# Antibody Fv design against a Streptomyces carrier domain-containing protein

Target, a carrier domain-containing protein from Streptomyces: MDAEREARIAEVAVKARPLWAEHRDSGVLQEFLKEIGCDSVDAVMVTRQVVKCSLGEAQEMFLTAPCRATELAAHNALMDALERSQGAT

Starting Fv, numbered sequentially along each chain: VH: EVQLVESGGGLVQPGGSLRLSCAASGFTLDKYYIHWVRQAPGKGLEWVAKILLEYGLKYYADSVKGRFTISADTSKNTAYLQMNSLRAEDTAVYYCSRSEFGPYSSILKYWGQGTLVTVSS VL: DIQMTQSPSSLSASVGDRVTITCRASQDIGNNLAWYQQKPGKAPKLLIYSADTLQSGVPSRFSGSRSGTDFTLTISSLQPEDFATYYCQQTISAPPSTFGQGTKVEIK

Backbone model:
Amino acid sequence: MDAEREARIAEVAVKARPLWAEHRDSGVLQEFLKEIGCDSVDAVMVTRQVVKCSLGEAQEMFLTAPCRATELAAHNALMDALERSQGAT
Amino acid sequence: EVQLVESGGGLVQPGGSLRLSCAASGFTLDKYYIHWVRQAPGKGLEWVAKILLEYGLKYYADSVKGRFTISADTSKNTAYLQMNSLRAEDTAVYYCSRSEFGPYSSILKYWGQGTLVTVSS
Amino acid sequence: DIQMTQSPSSLSASVGDRVTITCRASQDIGNNLAWYQQKPGKAPKLLIYSADTLQSGVPSRFSGSRSGTDFTLTISSLQPEDFATYYCQQTISAPPSTFGQGTKVEIK
């Protein structure tokens, strides 16, 4: 991960921390991150820092947020396709 | 009272298939992770799979990917583990367990009694 | 994958002894570690989560601690009902969730 991305994640995390502290709600946090234009990687990394959780937990919060339904559907479609390919062999 | 009851274990030949059930009561299963954890005779615990049905999220241990499929049915409040291409090393007591959604999603507070699967010729 | 190594594999102690069981993670997992107790023929029982948080209903003689990637379960005064096998579990990665190989505690 390059220095520009790290700096951007840190800057966004500063702005997101008060929102998380006030609401403690993943949907609110993820809506903010989407509104300011964070891609999937940035949103997950900011979530990990702000919530102070594991990377897997941060990805789960991202994928299960209402505003990320498109990303969840794409993730599940990929996982389903991989299961069919593995089960076929 | 939260309860989990496994069923469907038995004796099966290598290469065979078996479907385990985990019947849940005291909660609606779709909002929680349901896990399968197995324990070979005289051995330790091995996590196998988990599902969060509300979101369709499924995860598998590398040792079972491509052979096992986790699923659930909300109308029966039951999770399932379909085990195909069974091998001798799959012989174990299989437990289902529930964890919370969110920060404690891997912490296994509630467990069933287990069901024995024996894979032998 | 994250490997969890428990030590010792077994130990014997007398009632009243202080017992210490160690679990080492192959990489940094923060405080994302749980401890379970399992008696013969029974499902595991959660004792401790988040490295040092005691589950409700668990006796206060059980405690957990962390130093880097080394985690310790301590029983301050061993009781007869504490003979069991103890497992650690890393709780940081979505999958696979990895357990240590277990530590059997026998009462002398």

All structures and changes in binding described here were predicted by computer, and none was measured in the lab.

Trial 1. VH Leu57→Ile, in CDR-H2, lowered predicted affinity. The substitution kept the side chain hydrophobic and moved its branch closer to the backbone. Neither version of the Fv was placed reliably on the target, so no contact could explain the drop. The starting design remained the running best.

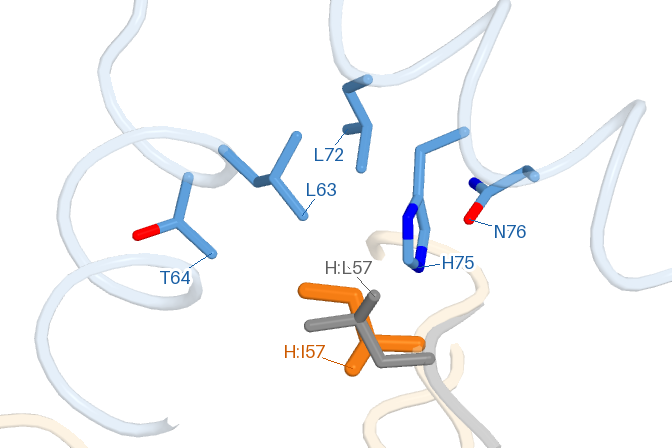
VH Leu57→Ile with target Leu63, Thr64, Leu72, His75 and Asn76, showing the old side chain in gray, the new one in orange and target residues in blue. Each close-up shows one of several predicted models, with close polar atoms joined by dashes; only those that persist from model to model count as bonds in the text.

Trial 2. With VH Lys58→Thr, also in CDR-H2, predicted affinity was lower. A long, positively charged side chain became short and neutral. The binding mode was still unresolved, so the loss could not be tied to a target residue.

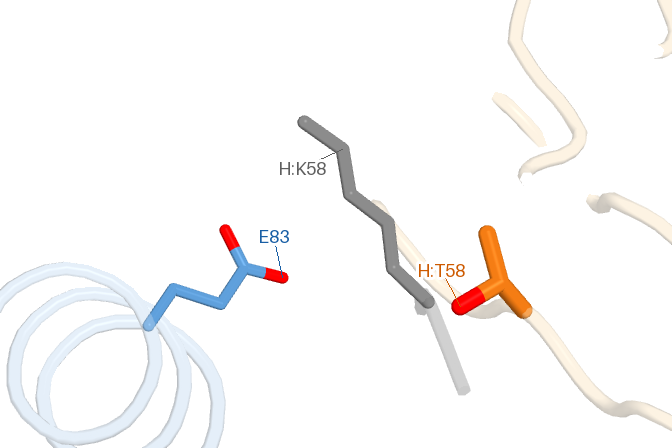
VH Lys58→Thr with target Glu83.

Trial 3. VH Tyr55→Glu gave a lower predicted affinity. It replaced an aromatic ring in CDR-H2 with a negative charge, but the models before and after were too uncertain to show what either side chain touched.

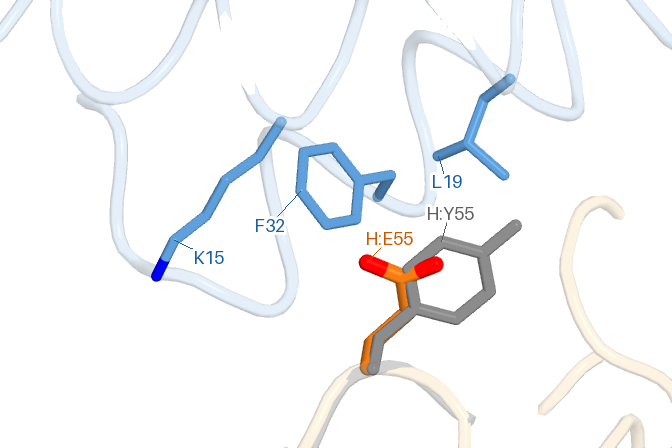
VH Tyr55→Glu with target Lys15, Leu19 and Phe32, the old binder laid onto the new pose.

Trial 4. VH Ser105→Ile, in CDR-H3, reduced predicted affinity. Isoleucine added hydrophobic bulk and removed a hydroxyl able to form hydrogen bonds. Without a dependable pose, the cause remained open.

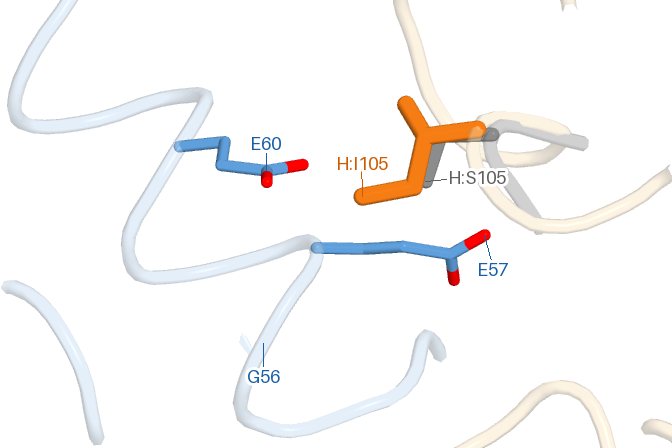
VH Ser105→Ile with target Gly56, Glu57 and Glu60.

Trial 5. After VH Tyr55→Gln, predicted affinity was lower than for the starting design. The pose was again uncertain. Since neutral glutamine and charged glutamate had both cost something here, loss of the tyrosine seemed a likelier cause than charge alone.

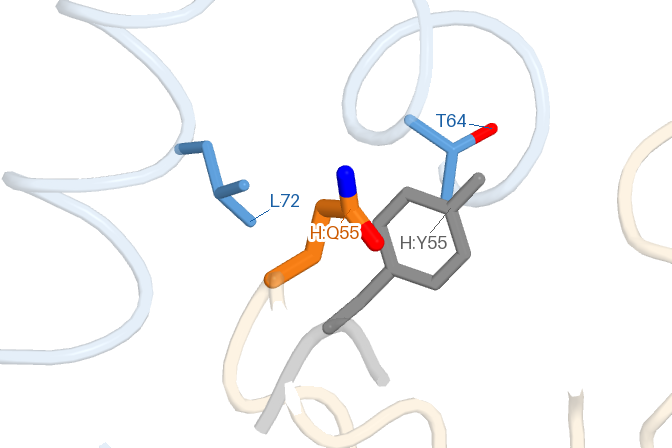
VH Tyr55→Gln with target Thr64 and Leu72.

Trial 6. VL Ile92→Val, in CDR-L3, left predicted affinity about the same. This small trim of a hydrophobic side chain did not resolve how the Fv sat on the target, and it was not kept.

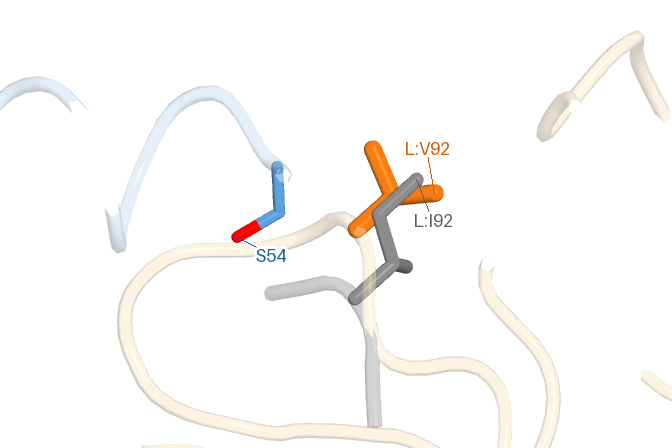
VL Ile92→Val with target Ser54.

Trial 7. VH Ser105→Asn raised predicted affinity. Where the serine had had no trustworthy placement, the asparagine lay against target Glu57 and hydrogen-bonded to target Glu60. Its amide reaches farther than a serine hydroxyl and can donate hydrogen bonds, which isoleucine's side chain cannot, and this probably suited the acidic stretch of helix. The variant became the running best.

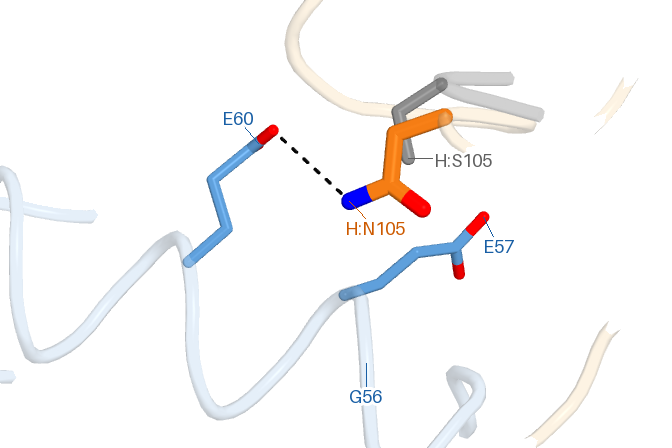
VH Ser105→Asn with target Gly56, Glu57 and Glu60.

Trial 8. With VH Lys58→Arg, predicted affinity was higher. The lysine had only grazed target Met79 and Glu83, whereas the arginine rested on Met79 and formed salt bridges with target Asp80 and Glu83. Its broad guanidinium group was probably better able to span these acids. The framework also gained contacts, VH Tyr60 with target Met79 and Leu82, and VH Lys65 with Leu82. Arg58 joined Asn105 in the running best.

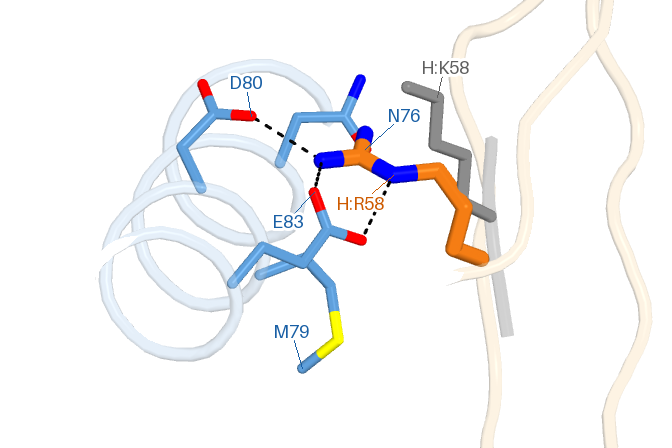
VH Lys58→Arg with target Asn76, Met79, Asp80 and Glu83.

Trial 9. VH Tyr55→Pro made predicted affinity much lower. Proline still touched target Thr64 and Leu72, as the tyrosine had, but the hydrogen bond from this position's backbone to target Asn76 disappeared. VH Tyr60 lost target Leu82, while VH Leu57 picked up target Leu63. Proline lacks a backbone NH and restricts loop shape, which may have added to the cost of removing the aromatic ring, a loss shared with the glutamate and glutamine variants.

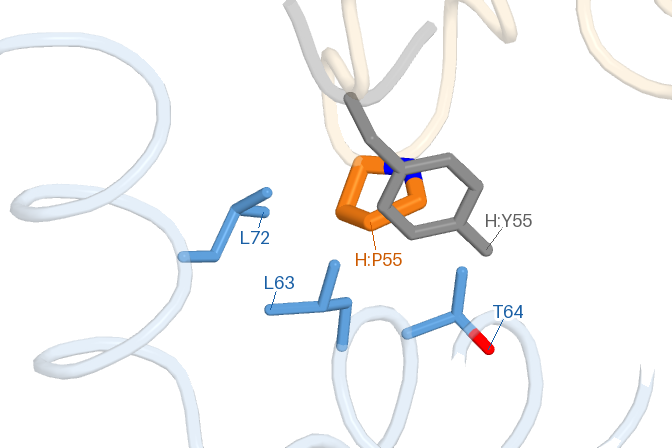
VH Tyr55→Pro with target Leu63, Thr64 and Leu72.

Trial 10. Predicted affinity was essentially unchanged by VL Ala94→Tyr in CDR-L3. The alanine had made marginal contact with target Gly56 and Gln59, and the tyrosine settled against Gln59. There was apparently room for a ring but little benefit from it, so the running best kept alanine.

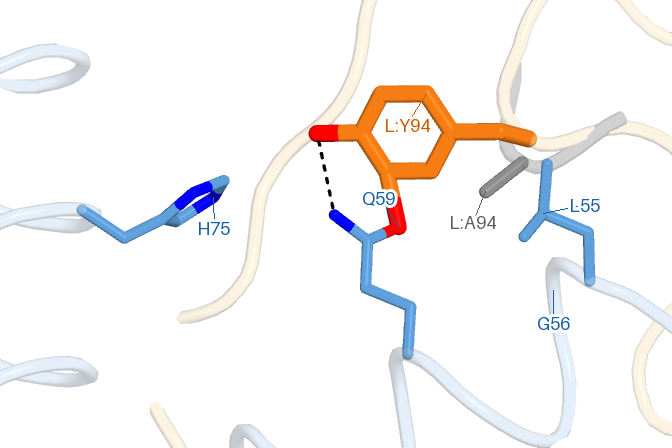
VL Ala94→Tyr with target Leu55, Gly56, Gln59 and His75.

Trial 11. VH Tyr33→Arg, in CDR-H1, lowered predicted affinity sharply. The tyrosine had lain against target Glu60 and hydrogen-bonded to it. Arginine kept the contact and formed a salt bridge there, as did VH Lys50, but the pose shifted. VH Leu57 and Tyr59 lost target His75, with Leu57 gaining target Leu63, and VH Tyr60 lost target Met79. The new charge pairing evidently did not make up for the disturbed packing.

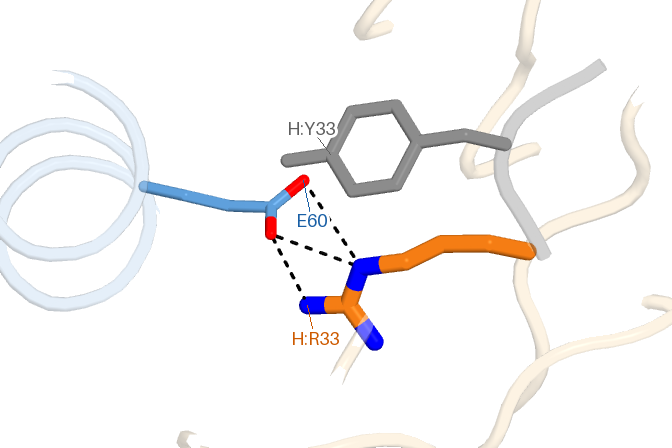
VH Tyr33→Arg with target Glu60.

Trial 12. VL Ile92→Glu gave a much higher predicted affinity. The isoleucine had contributed only a backbone-to-backbone hydrogen bond with target Gly56. Glutamate retained this, formed a salt bridge with target Arg48 and fitted against target Ser54 and Leu55. Both its side chain and its backbone also hydrogen-bonded to the Leu55 backbone. A carboxylate probably suited this site because it could pair with the arginine and accept a bond from the main chain near the start of a helix, which neither isoleucine nor valine side chains can do. The substitution was carried into the running best.

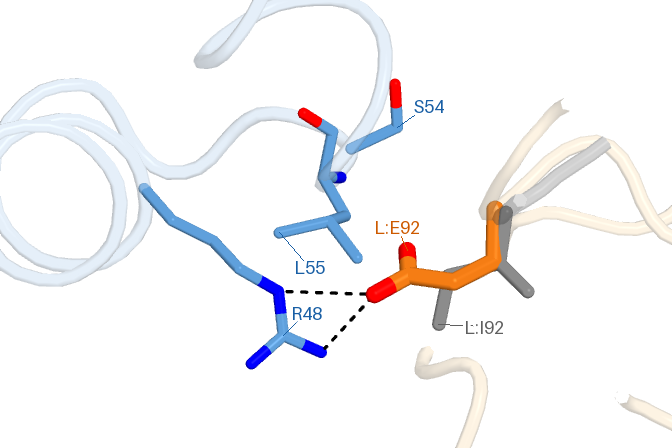
VL Ile92→Glu with target Arg48, Ser54 and Leu55.

Trial 13. Predicted affinity fell with VH Gly102→Lys in CDR-H3. The glycine backbone had hydrogen-bonded to target Glu60, whereas lysine found no consistent partner despite the nearby acids. Neighboring VH Phe101 also lost its contacts with target Glu60 and Thr64. The loop may have needed glycine's small size or flexibility to lie close to the helix.

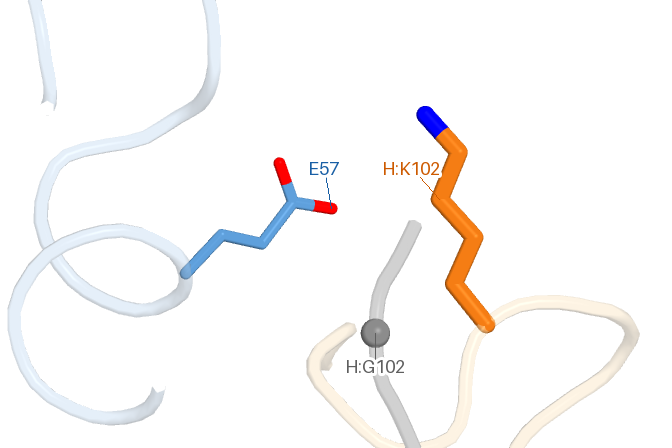
VH Gly102→Lys with target Glu57, the old binder laid onto the new pose.

Trial 14. For VL Thr91→Arg, in CDR-L3, predicted affinity was far lower. Threonine had just brushed target Ser54; arginine hydrogen-bonded to it through the backbone and formed a salt bridge with target Glu57. In CDR-H3, VH Pro103 gained target Val51, and VH Tyr104 reached the Val51 backbone and target Cys53. However, VH Asn105 lost its contact with Glu57 and a hydrogen bond to the target Gly56 backbone. The arginine may have displaced a more valuable partner of Glu57.

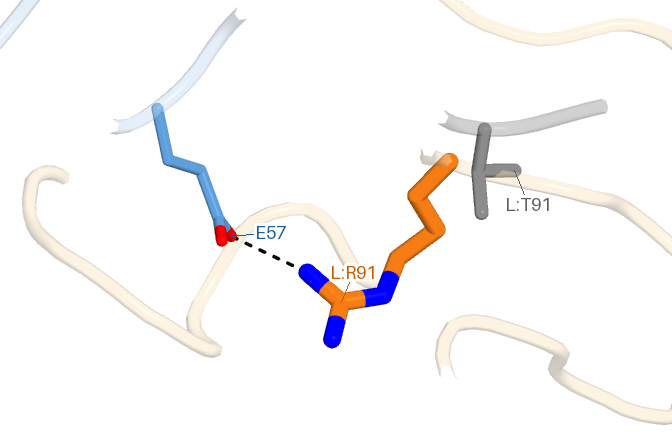
VL Thr91→Arg with target Glu57.

Trial 15. VH Pro103→His, in CDR-H3, made no clear difference to predicted affinity. Both residues only skimmed target Glu57, suggesting that this side chain contributed little to the interface. Proline was retained.

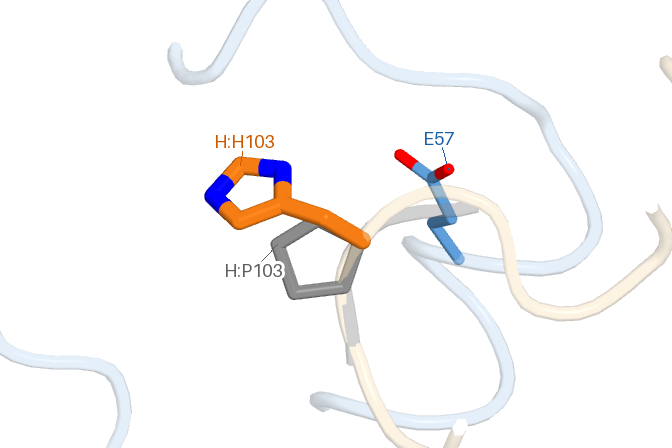
VH Pro103→His with target Glu57.

Trial 16. VH Tyr104→Phe, also in CDR-H3, held predicted affinity about level. Both residues hydrogen-bonded to target Glu57 through their backbone, which likely explained why the hydroxyl was dispensable. The running best kept tyrosine.

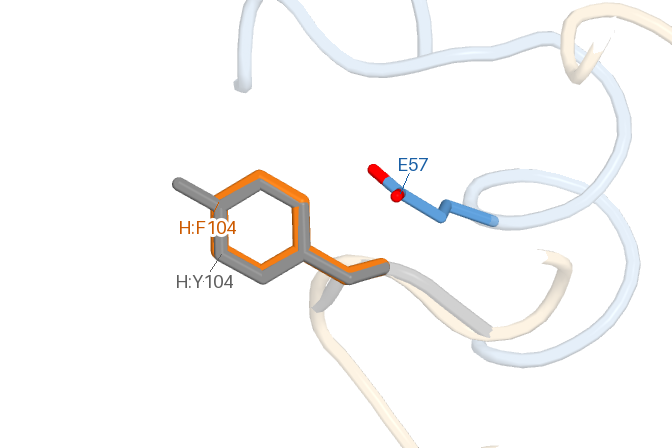
VH Tyr104→Phe with target Glu57.

Trial 17. VH Arg58→Thr resulted in lower predicted affinity. Threonine hydrogen-bonded to target Glu83 but gave up the arginine's salt bridges with target Asp80 and Glu83 and its contact with target Met79. VH Leu57 and Tyr59 lost target His75, and VH Tyr60 lost Met79 while gaining contact with Glu83. Together with trials 2 and 8, this suggested that both reach and positive charge mattered here. Arginine stayed.

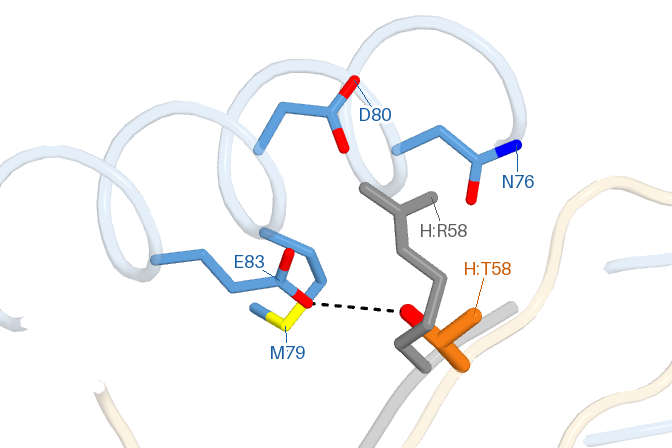
VH Arg58→Thr with target Asn76, Met79, Asp80 and Glu83.

The best design overall came from trial 12 and carried VH Lys58→Arg / VH Ser105→Asn / VL Ile92→Glu. Its predicted affinity was much higher than that of the starting design, and its interface was modelled with confidence.

Final Fv: VH: EVQLVESGGGLVQPGGSLRLSCAASGFTLDKYYIHWVRQAPGKGLEWVAKILLEYGLRYYADSVKGRFTISADTSKNTAYLQMNSLRAEDTAVYYCSRSEFGPYNSILKYWGQGTLVTVSS VL: DIQMTQSPSSLSASVGDRVTITCRASQDIGNNLAWYQQKPGKAPKLLIYSADTLQSGVPSRFSGSRSGTDFTLTISSLQPEDFATYYCQQTESAPPSTFGQGTKVEIK

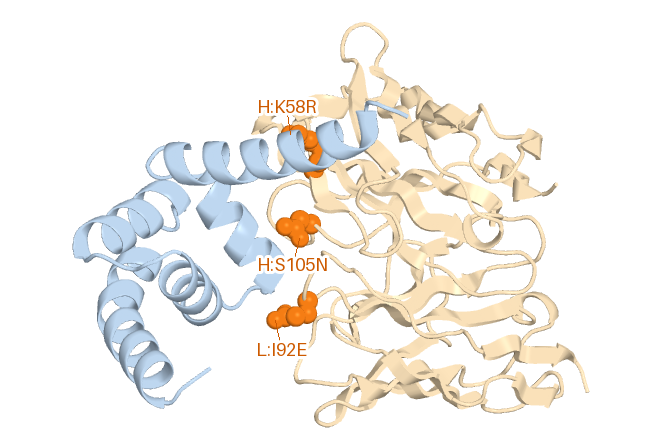
The final complex, with the target in pale blue, the binder in pale orange and side chains that differ from the start as orange spheres.

The predictions favored a binder with complementary charges at two separate sites: an acid at VL 92 for target Arg48 and the Leu55 backbone, and arginine at VH 58 for target Asp80 and Glu83. At target Glu57 and Glu60 they favored neutral hydrogen-bonding partners, namely VH Tyr33, VH Asn105 and the backbone of VH 102 and 104, with glycine kept at 102.

The modelled packing relied on aromatic and aliphatic side chains. VH Tyr55, Leu57, Tyr59 and Phe101 together covered target Thr64, Leu72 and His75, and VH Tyr60 covered target Met79 and Leu82. At the edges, VH Phe68 and Thr69 hydrogen-bonded to target Gln86 and VL Asn32 met target Ser54, although these positions were not varied. VL 94, VH 103 and VH 104 each tolerated the substitution tried, without gain.

The predictions argued against replacing VH Tyr55 with glutamate, glutamine or proline, shortening VH 58, or putting isoleucine at VH 57 or 105. They also disfavored long basic side chains at VH 33, VH 102 and VL 91, where neighboring contacts were lost even when a new salt bridge formed.